The target is a DeoR family transcriptional regulator from Parabacteroides, possibly a single domain of it, and its sequence is: MSESMTETKLTERQMKMLNLIKELPTITAKKMSETLSVSQRTVERDLSTLKNKGVLMREGKDNDGLWQILITMG

The binder is a nanobody, a single antibody domain that makes most of its contacts through three loops, CDR1 to CDR3, and it starts as: QVQLVESGGGLVRPGGSLRLSCAASGSTSGIDSMGWYRQAPGKQRELVARIITPDRIVYADSVKGRFTISRDNAKNAVYLQMNSLKPEDTAVYYCNAFTYDGTVTVYWGQGTQVTVSS

Predicted structure:
């Protein structure tokens, strides 16, 4: 926890991930990594970051759940 | 910029109630969604409740039926009514807001302590 981190912007890649999830809530980390041309580990780290920032949550079990976006984006 | 200020935390006995308030100030016209998170010692911060739209409200399973989130858009404020409090609800409660203007910016308050103890 850092009290100096009261404001953070999402990165371009994180925004692209949110748009992919918005289009297909069942999308896998593997498919996102292929689409974004980054490692699956990078996508999974970004998913964890998005969850920690409160933008994203997993509905259901972590290994079988769906992604739920917690912002309207417009 | 947006600043979030929480209030209403405190010490309460099991079964008691508290009402948390969070006011947003600054450049509030872009605020999209608001919610509450909490972090207990040694644990990760977790979602408690979020109002995404008036018709789309999310609660953590552990608080469903006991906590109620509400929002006053005119005041850019969000509230958390906490009833039937349990020791496991003890945590620092953080207000959270998102703004959207081509990208998402995430804002956190400084937190308010809630302690449920005999």
């Amino acid at each position: 926890m850092s009290e100096s981190m009261t404001e953070t912007k999402l990165t371009e890649r994180q925004m692209k991930m949110l748009n992919l999830i918005k289009e297909l809530p069942t999308i896998t980390a593997k498919k996102m990594s292929e689409t974004l041309s980054v490692s699956q580990r990078t996508v999974e780290r970004d998913l964890s970051t998005l969850k920690n920032k409160g933008v994203l949550m997993r509905e259901g079990k972590d290994n079988d759940g769906l992604w739920q976006i917690l912002i309207t984006m417009g | 910029q947006v600043q979030l200020v929480e209030s209403g935390g405190g010490l309460v006995r099991p079964g008691g109630s508290l009402r948390l308030s969070c006011a947003a100030s600054g450049s509030t016209s872009g605020i999209d969604s608001m919610g509450w998170y909490r972090q207990a010692p040694g644990k990760q911060r977790e979602l408690v409740a979020r109002i995404i739209t008036p018709d789309r409200i999310v609660y953590a399973d552990s608080v469903k039926g006991r906590f109620t989130i509400s929002r006053d858009n005119a005041k850019n404020a969000v509230y958390l009514q906490m009833n039937s409090l349990k020791p496991e609800d003890t945590a620092v409660y953080y207000c959270n807001a998102f703004t959207y203007d081509g990208t998402v910016t995430v804002y956190w308050g400084q937190g308010t302590q809630v302690t449920v103890s005999s």

Residues in both chains are counted sequentially from the first one shown, so the nanobody numbers don't follow an antibody scheme. The site on the target brings together three stretches of its chain: an early segment from Thr6 to Leu10, with Met15 and Leu18 nearby; a middle segment from Asn52 to Met57; and the tail from Gln68 to Gly74. Its center is greasy, with Leu10, Met15, Val55, Leu70 and Ile71 exposed to the binder, while Glu7, Lys9 and Lys53 place charges around it. In the starting nanobody, CDR3 covers much of this surface, with Phe98 and Val104 on the greasy center and Tyr107 beside Glu7. Asp32 in CDR1 and Arg50, Ile52, Arg56 and Val58 in CDR2 meet the tail and Met57. Nobody has measured binding here: the structures and the effects described are all calculated by a prediction model.

The first variant puts leucine in place of Arg56 and asparagine in place of Tyr107. It scores below the starting nanobody, which remains the running best. Arg56, in CDR2, uses its side chain to hydrogen-bond to the backbone of the target's Ile69, and leucine finds no lasting partner there. Tyr107, late in CDR3, both hydrogen-bonds to and lies against the target's Glu7, whereas asparagine only grazes Thr6 and Glu7. A likely reason is the loss of polar reach at one position and aromatic surface at the other, though the pair can't be separated.

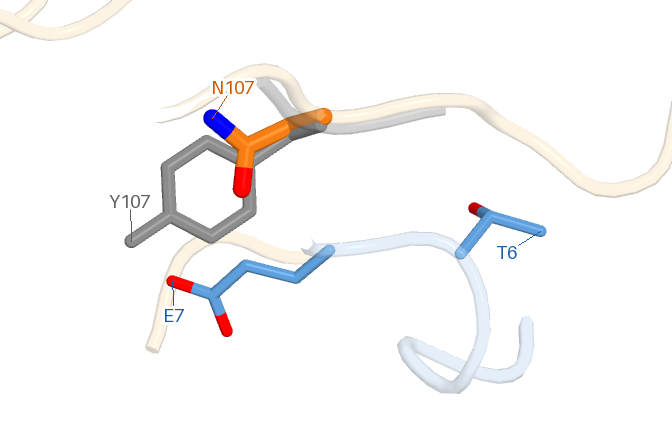
Asparagine in place of the binder's Tyr107 near the target's Thr6 and Glu7, with the old side chain in gray, the new one in orange and the target's residues in blue. The close-ups each come from a single predicted structure, whose polar contacts are dashed; a bond that most other predictions lack is treated as absent in the text.

The next variant carries three CDR3 mutations: leucine in place of Phe98, isoleucine in place of Val104 and serine in place of Thr105. It is predicted to strengthen binding and becomes the running best, so all three are carried forward. Leu98 keeps contact with the target's Val55 and Ile71 but gives up Gly54 and Leu70. Ile104 keeps its backbone hydrogen bonding with Leu10 and its contacts with Leu10, Met15 and Ile71, and adds Val55 and Met73. Ser105 hydrogen-bonds to Glu7 and Lys9, and the unchanged Asn96 gains a hydrogen bond to the backbone of Lys53. The slightly larger isoleucine probably covers more of the greasy center, but no single mutation can claim the gain.

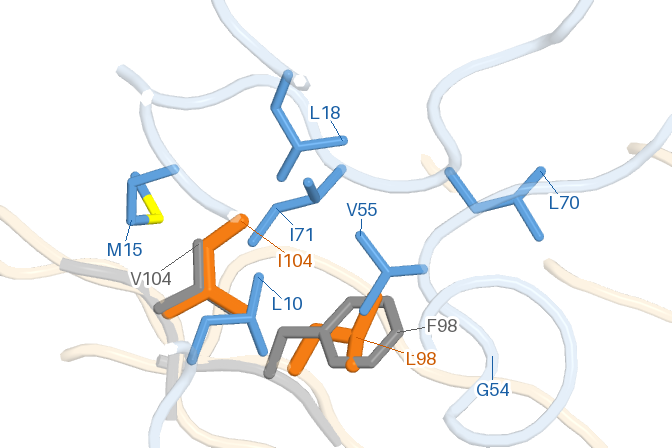
Isoleucine in place of Val104 and leucine in place of Phe98, shown with the target's Leu10, Met15, Leu18, Gly54, Val55, Leu70 and Ile71.

Now alanine takes the place of Asp32, glutamate that of Leu98 and tryptophan that of Tyr107. The variant is predicted to destabilize the complex severely, and the running best stands. The model can't settle on a reliable arrangement, so there are no new contacts to interpret. In the running best, Asp32 hydrogen-bonds to Thr72 and to the backbone of Thr72 and Met73, Leu98 sits on Val55 and Ile71, and Tyr107 meets Glu7. A charged glutamate is a poor match for the greasy patch under position 98, which may contribute, but the three mutations remain entangled.

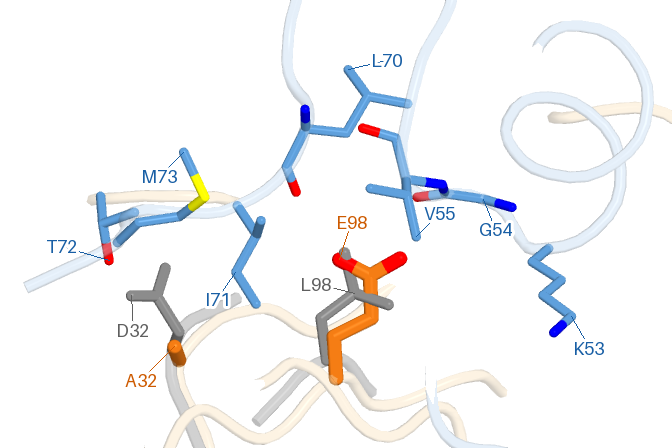
Glutamate in place of Leu98 and alanine in place of Asp32, with the target's Lys53, Gly54, Val55, Leu70, Ile71, Thr72 and Met73.

The following variant has a single mutation, lysine in place of Asp32 in CDR1. Predicted affinity rises, and Lys32 joins the running best. The aspartate's hydrogen bonds to the target's Thr72 and Met73 disappear, along with its contact with Thr72. Lys32 lies against Ile71 instead, and neighboring Ser33 now touches Ile71 too. Lysine's long carbon chain suits a greasy neighbor, but on contacts alone the trade looks like a loss, so the gain is not fully explained.

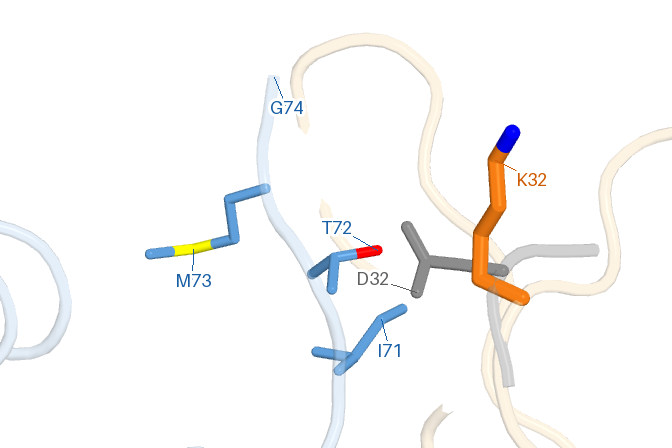
Lysine in place of Asp32 in CDR1, beside the target's Ile71, Thr72, Met73 and Gly74.

Serine in place of Thr53 and alanine in place of Ser105 come next. The variant scores level with the running best and is not adopted. At position 53, in CDR2, threonine and serine alike only brush the target's Thr72. At 105, alanine gives up the serine's hydrogen bond to Glu7 and makes slight contact with Thr8 and Lys9. That hydrogen bond seems to be worth little in the prediction.

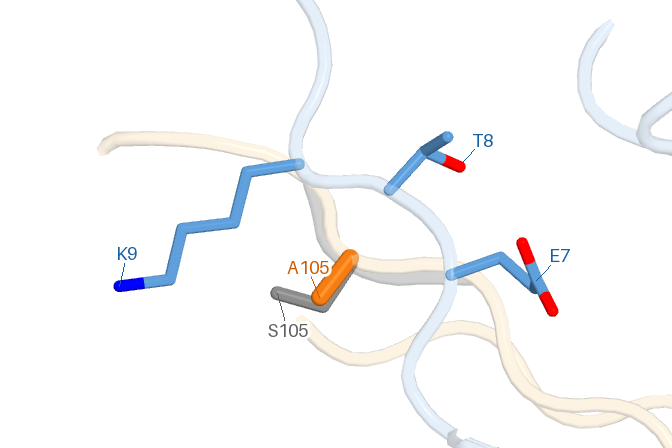
Alanine in place of Ser105 in CDR3, near the target's Glu7, Thr8 and Lys9.

Another variant places lysine at two positions, in place of Arg50 and of Asn96. It is expected to be a much weaker binder, and the running best is unchanged. Arg50 in CDR2 rests on the target's Leu70, and Asn96 hydrogen-bonds to the backbone of Lys53; with both replaced, the predicted complex loses any dependable geometry. Lysine at 96 brings a positive charge close to the target's own Lys53, a plausible source of repulsion, though the share due to position 50 is unknown.

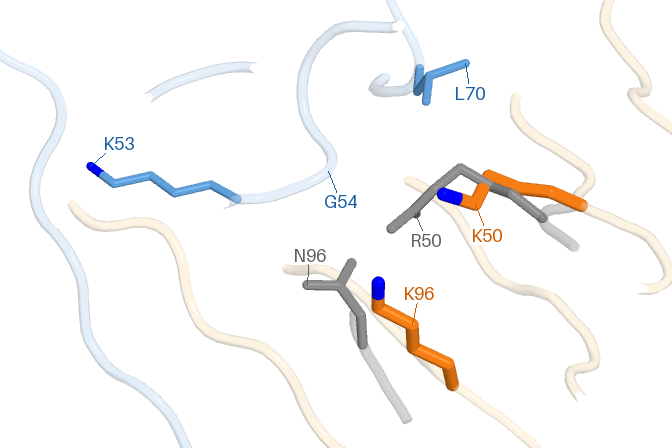
Lysine in place of Arg50 and of Asn96, with the target's Lys53, Gly54 and Leu70.

Three more CDR3 mutations follow: valine in place of Leu98, leucine in place of Thr103 and tyrosine in place of Val106. Predicted affinity falls sharply, and none is kept. Before the change, Leu98 covers Val55, Leu70 and Ile71, Thr103 touches Met15, and Val106 pairs with Thr8 through backbone hydrogen bonding while resting on Lys53. The model no longer gives a trustworthy placement for the variant. Tyrosine is far bulkier than valine and may not fit at 106, but the design doesn't isolate it.

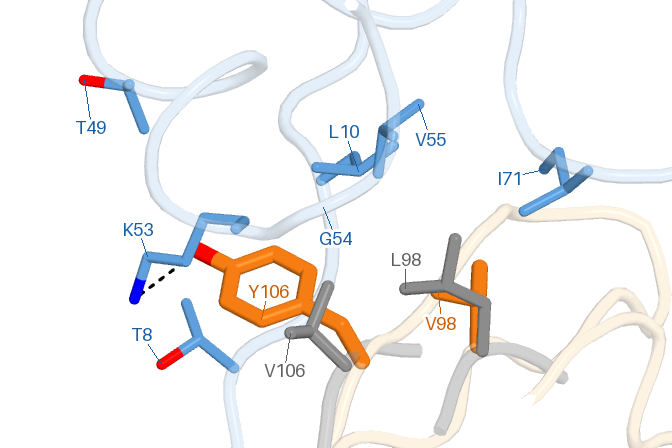
Tyrosine in place of Val106 and valine in place of Leu98, with the target's Thr8, Leu10, Thr49, Lys53, Gly54, Val55 and Ile71.

Phenylalanine in place of Tyr107 is a mutation on its own. The variant is predicted to bind about as well as the running best, which stays in place. Phe107 keeps its contact with the target's Glu7 but loses the tyrosine's hydrogen bond, and the binder's Gln1 loses its hydrogen bond to Glu7 as well. The aromatic ring, common to both residues, appears to matter more here than the hydroxyl group.

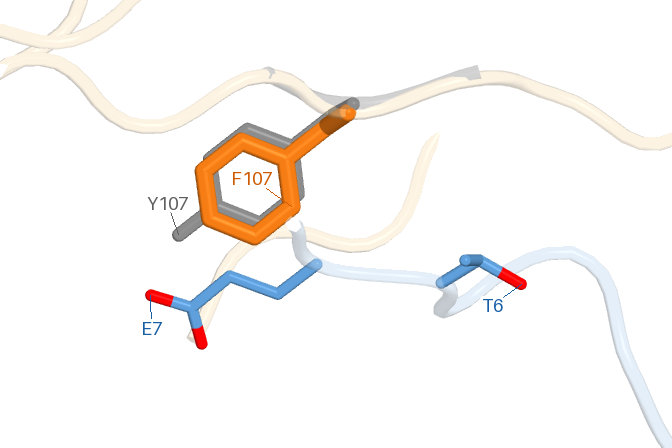
Phenylalanine in place of Tyr107, near the target's Thr6 and Glu7.

In CDR2, methionine in place of Val58 is also tested alone. Predicted affinity barely moves, and valine is retained. Val58 touches the target's Met57; Met58 does the same and reaches Leu70 besides. Both side chains are greasy, which suits this edge of the site, and the additional contact brings no visible benefit.

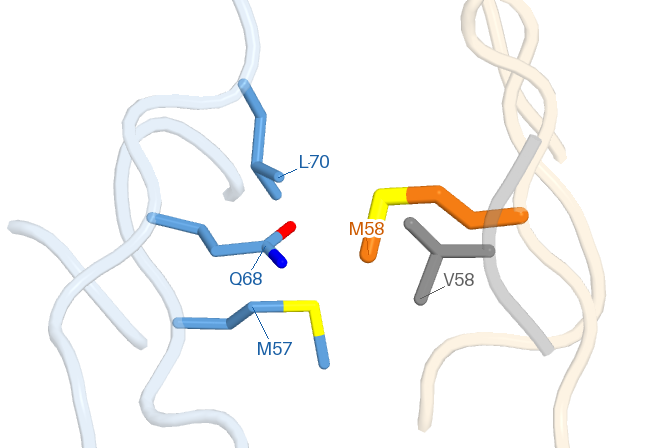
Methionine in place of Val58, with the target's Met57, Gln68 and Leu70.

Leucine in place of Ile104 is a subtle swap between side chains made of the same atoms. Even so, the variant scores far below the running best. Leu104 retains the backbone hydrogen bonding with Leu10 and touches Leu10, Val55 and Ile71, but contact with Met15 and Met73 is gone. Elsewhere, Arg56 loses its hydrogen bond to the backbone of Ile69. Since size and greasiness are matched, the difference in branching is the likely cause.

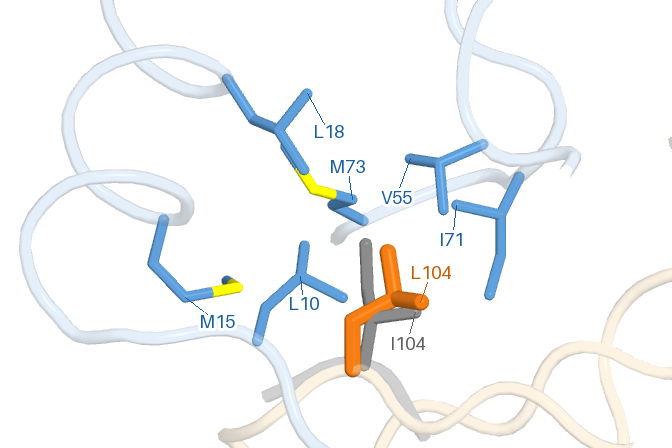
Leucine in place of Ile104, among the target's Leu10, Met15, Leu18, Val55, Ile71 and Met73.

Next, tyrosine replaces Ile52 in CDR2 and glutamate replaces Ser105 in CDR3. Together they are predicted to weaken binding greatly, and the running best holds. Ile52 lies on Leu70 and Ile71; Tyr52 keeps only Leu70 and adds a hydrogen bond to the backbone of Gly54. Glu105 forms a salt bridge with Lys9 but also sits near Glu7, a like charge. Ser33 loses its contacts with Leu70 and Ile71, while a few others form nearby. Repulsion from Glu7 may offset the salt bridge, but the contacts don't show which mutation does more harm.

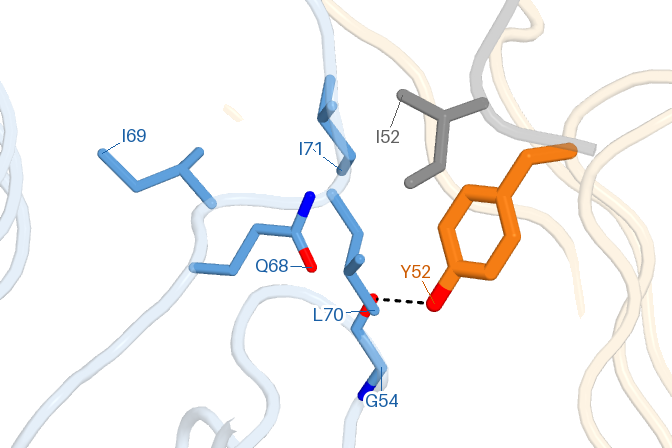
Tyrosine in place of Ile52, with the target's Gly54, Gln68, Ile69, Leu70 and Ile71.

Isoleucine in place of Arg50 is then combined with phenylalanine in place of Ile104. This variant too is expected to be a far weaker binder, so neither mutation is carried forward. The running best has Arg50 on Leu70 and Ile104 amid Leu10, Met15, Val55, Ile71 and Met73, and the model proposes no convincing replacement for that arrangement. Phenylalanine is greasy but larger and flat, perhaps a poor fit at 104; the effect of losing the arginine can't be told apart.

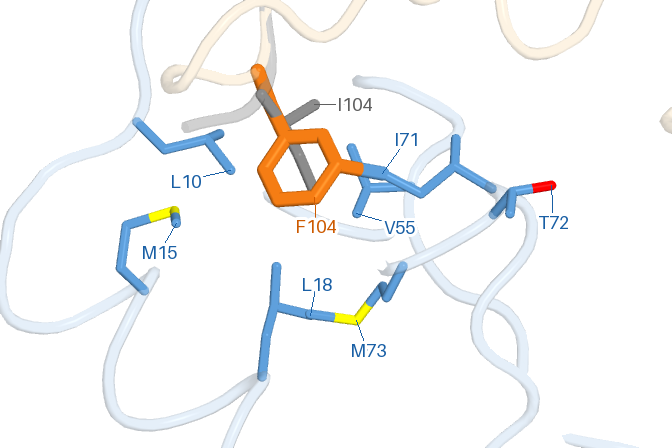
Phenylalanine in place of Ile104, with the target's Leu10, Met15, Leu18, Val55, Ile71, Thr72 and Met73.

At position 98, isoleucine in place of leucine is tried by itself. The variant is predicted to destabilize the complex by a wide margin. Ile98 still meets the target's Val55 and Ile71 and adds Gly54, yet it loses Leu70. Around it, Tyr37 lets go of Gly54 and Ile104 of Met73, while Gln110 picks up Ser4. The two side chains differ in shape, not in size or polarity, so shape is the probable reason, although the modest change in contacts hardly accounts for so large a drop.

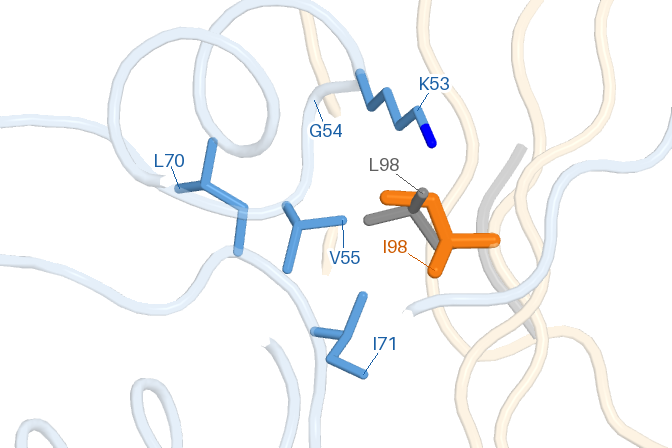
Isoleucine in place of Leu98, with the target's Lys53, Gly54, Val55, Leu70 and Ile71.

The next pair is isoleucine in place of Arg56 and glutamate in place of Ile104. Binding is predicted to weaken drastically, and the running best survives. Arg56 normally hydrogen-bonds to the backbone of Ile69, while Ile104 occupies the greasy center; for the variant, the predicted position of the binder is too uncertain to read. A negative charge among Leu10, Met15, Val55 and Ile71 is chemically unfavorable and probably contributes, with the part played by position 56 left open.

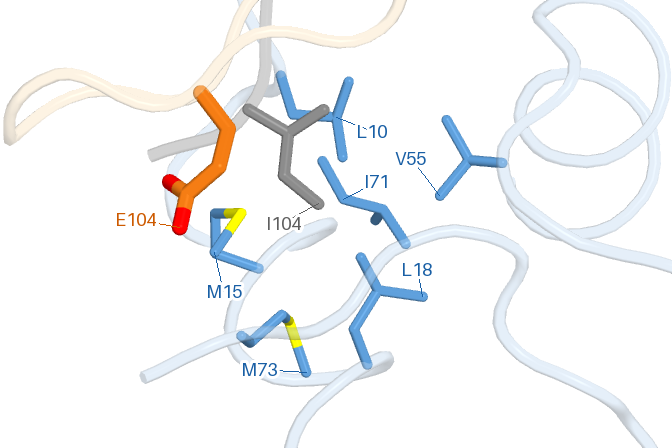
Glutamate in place of Ile104, with the variant laid onto the earlier design's pose beside the target's Leu10, Met15, Leu18, Val55, Ile71 and Met73.

Glycine in place of Arg56, serine in place of Thr103 and glycine in place of Tyr107 make up another triple variant. It scores below the running best, a clear loss. Neither glycine maintains contact with the target, so the links to Ile69 and Glu7 vanish, and Ser103 makes only faint contact with Leu10 and Met15. Gln1 also loses its hydrogen bond to Glu7. Two small gains, a backbone hydrogen bond from Thr53 to Thr72 and contact between Tyr100 and Gly74, don't compensate. Missing side-chain surface is the simplest explanation for the set as a whole.

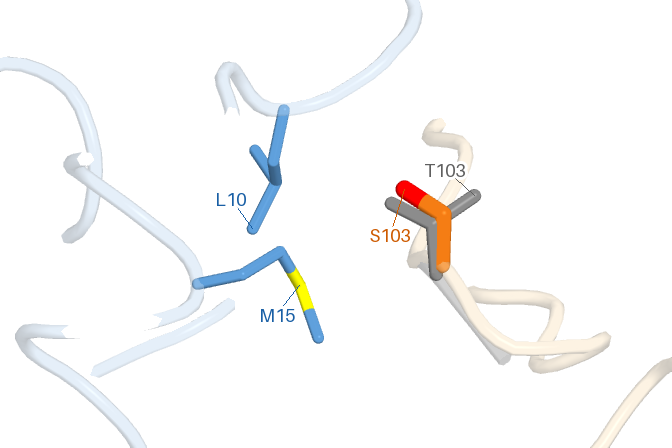
Serine in place of Thr103, near the target's Leu10 and Met15.

Threonine in place of Ile52 is paired with glycine in place of Tyr100. Predicted affinity drops steeply, and both original residues stay. Thr52 swaps the isoleucine's contacts with Leu70 and Ile71 for a hydrogen bond to the backbone of Leu70, and Gly100 loses the tyrosine's contact with Met73. Ser33 and Asn96 each lose a contact as well, while Arg56 gains one with Gln68. The loss of greasy surface at both positions fits the result, without saying which counts for more.

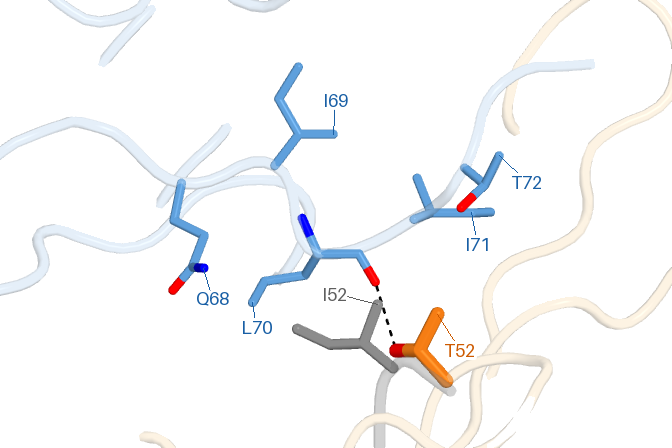
Threonine in place of Ile52, with the target's Gln68, Ile69, Leu70, Ile71 and Thr72.

The last variant replaces two neighbors in CDR3, with glycine in place of Ser105 and serine in place of Val106. It is predicted to stabilize the complex, and both mutations enter the running best. Gly105 merely skims Thr8 and Lys9, and the hydrogen bond to Glu7 is lost. Ser106 keeps the backbone hydrogen bonding with Thr8 and the contact with Lys53, and its side chain adds a hydrogen bond to the Lys53 backbone. Leu98 regains Gly54 and Tyr107 touches Thr8, though Gln1, Tyr37 and Asn96 each lose a contact. The small polar serine suits this spot, but the gain belongs to the pair.

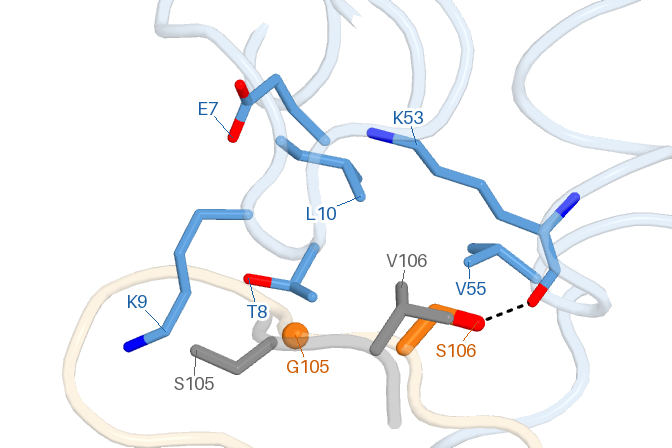
Serine in place of Val106 and glycine in place of Ser105, with the target's Glu7, Thr8, Lys9, Leu10, Lys53 and Val55.

This variant is the overall best, predicted to be a far stronger binder than the starting nanobody, from which it differs by Lys32, Leu98, Ile104, Gly105 and Ser106: QVQLVESGGGLVRPGGSLRLSCAASGSTSGIKSMGWYRQAPGKQRELVARIITPDRIVYADSVKGRFTISRDNAKNAVYLQMNSLKPEDTAVYYCNALTYDGTIGSYWGQGTQVTVSS

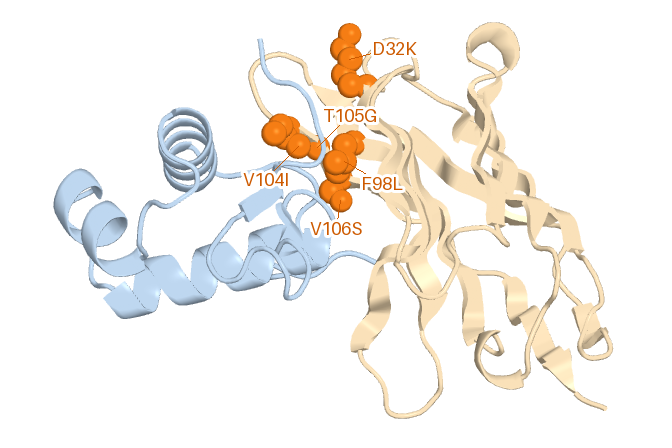
The whole final complex, with the target in pale blue, the binder in pale orange and the side chains that differ from the start as orange spheres.

Taken together, the predictions favor a binder that fills the target's greasy center with closely fitted side chains. Position 104 wants isoleucine: leucine alone costs a great deal, and phenylalanine and glutamate appear only in failing pairs. Position 98 wants leucine, since isoleucine alone is also very costly; valine and glutamate fail there in company. In CDR2, Ile52 looks worth keeping for its greasy contact with Leu70 and Ile71, while position 58 accepts valine or methionine against Met57.

Around that center, needs differ. Lysine is favored over aspartate at 32. An aromatic residue serves well at 107, where tyrosine and phenylalanine are equivalent, although tryptophan was seen only in a failing trio. Position 105 tolerates small residues, and serine at 106 is promising beside Lys53. Arg50 and Arg56 are best left alone for now: every variant that replaces either one does worse, always with other mutations present. The same caution covers Asn96, Tyr100 and Thr103.

What the predictions advise against is a negative charge in the greasy center, a lysine at 96 near Lys53, and the assumption that similar greasy residues are interchangeable. Counting contacts is not enough either, as Lys32 improves the prediction while making fewer of its own.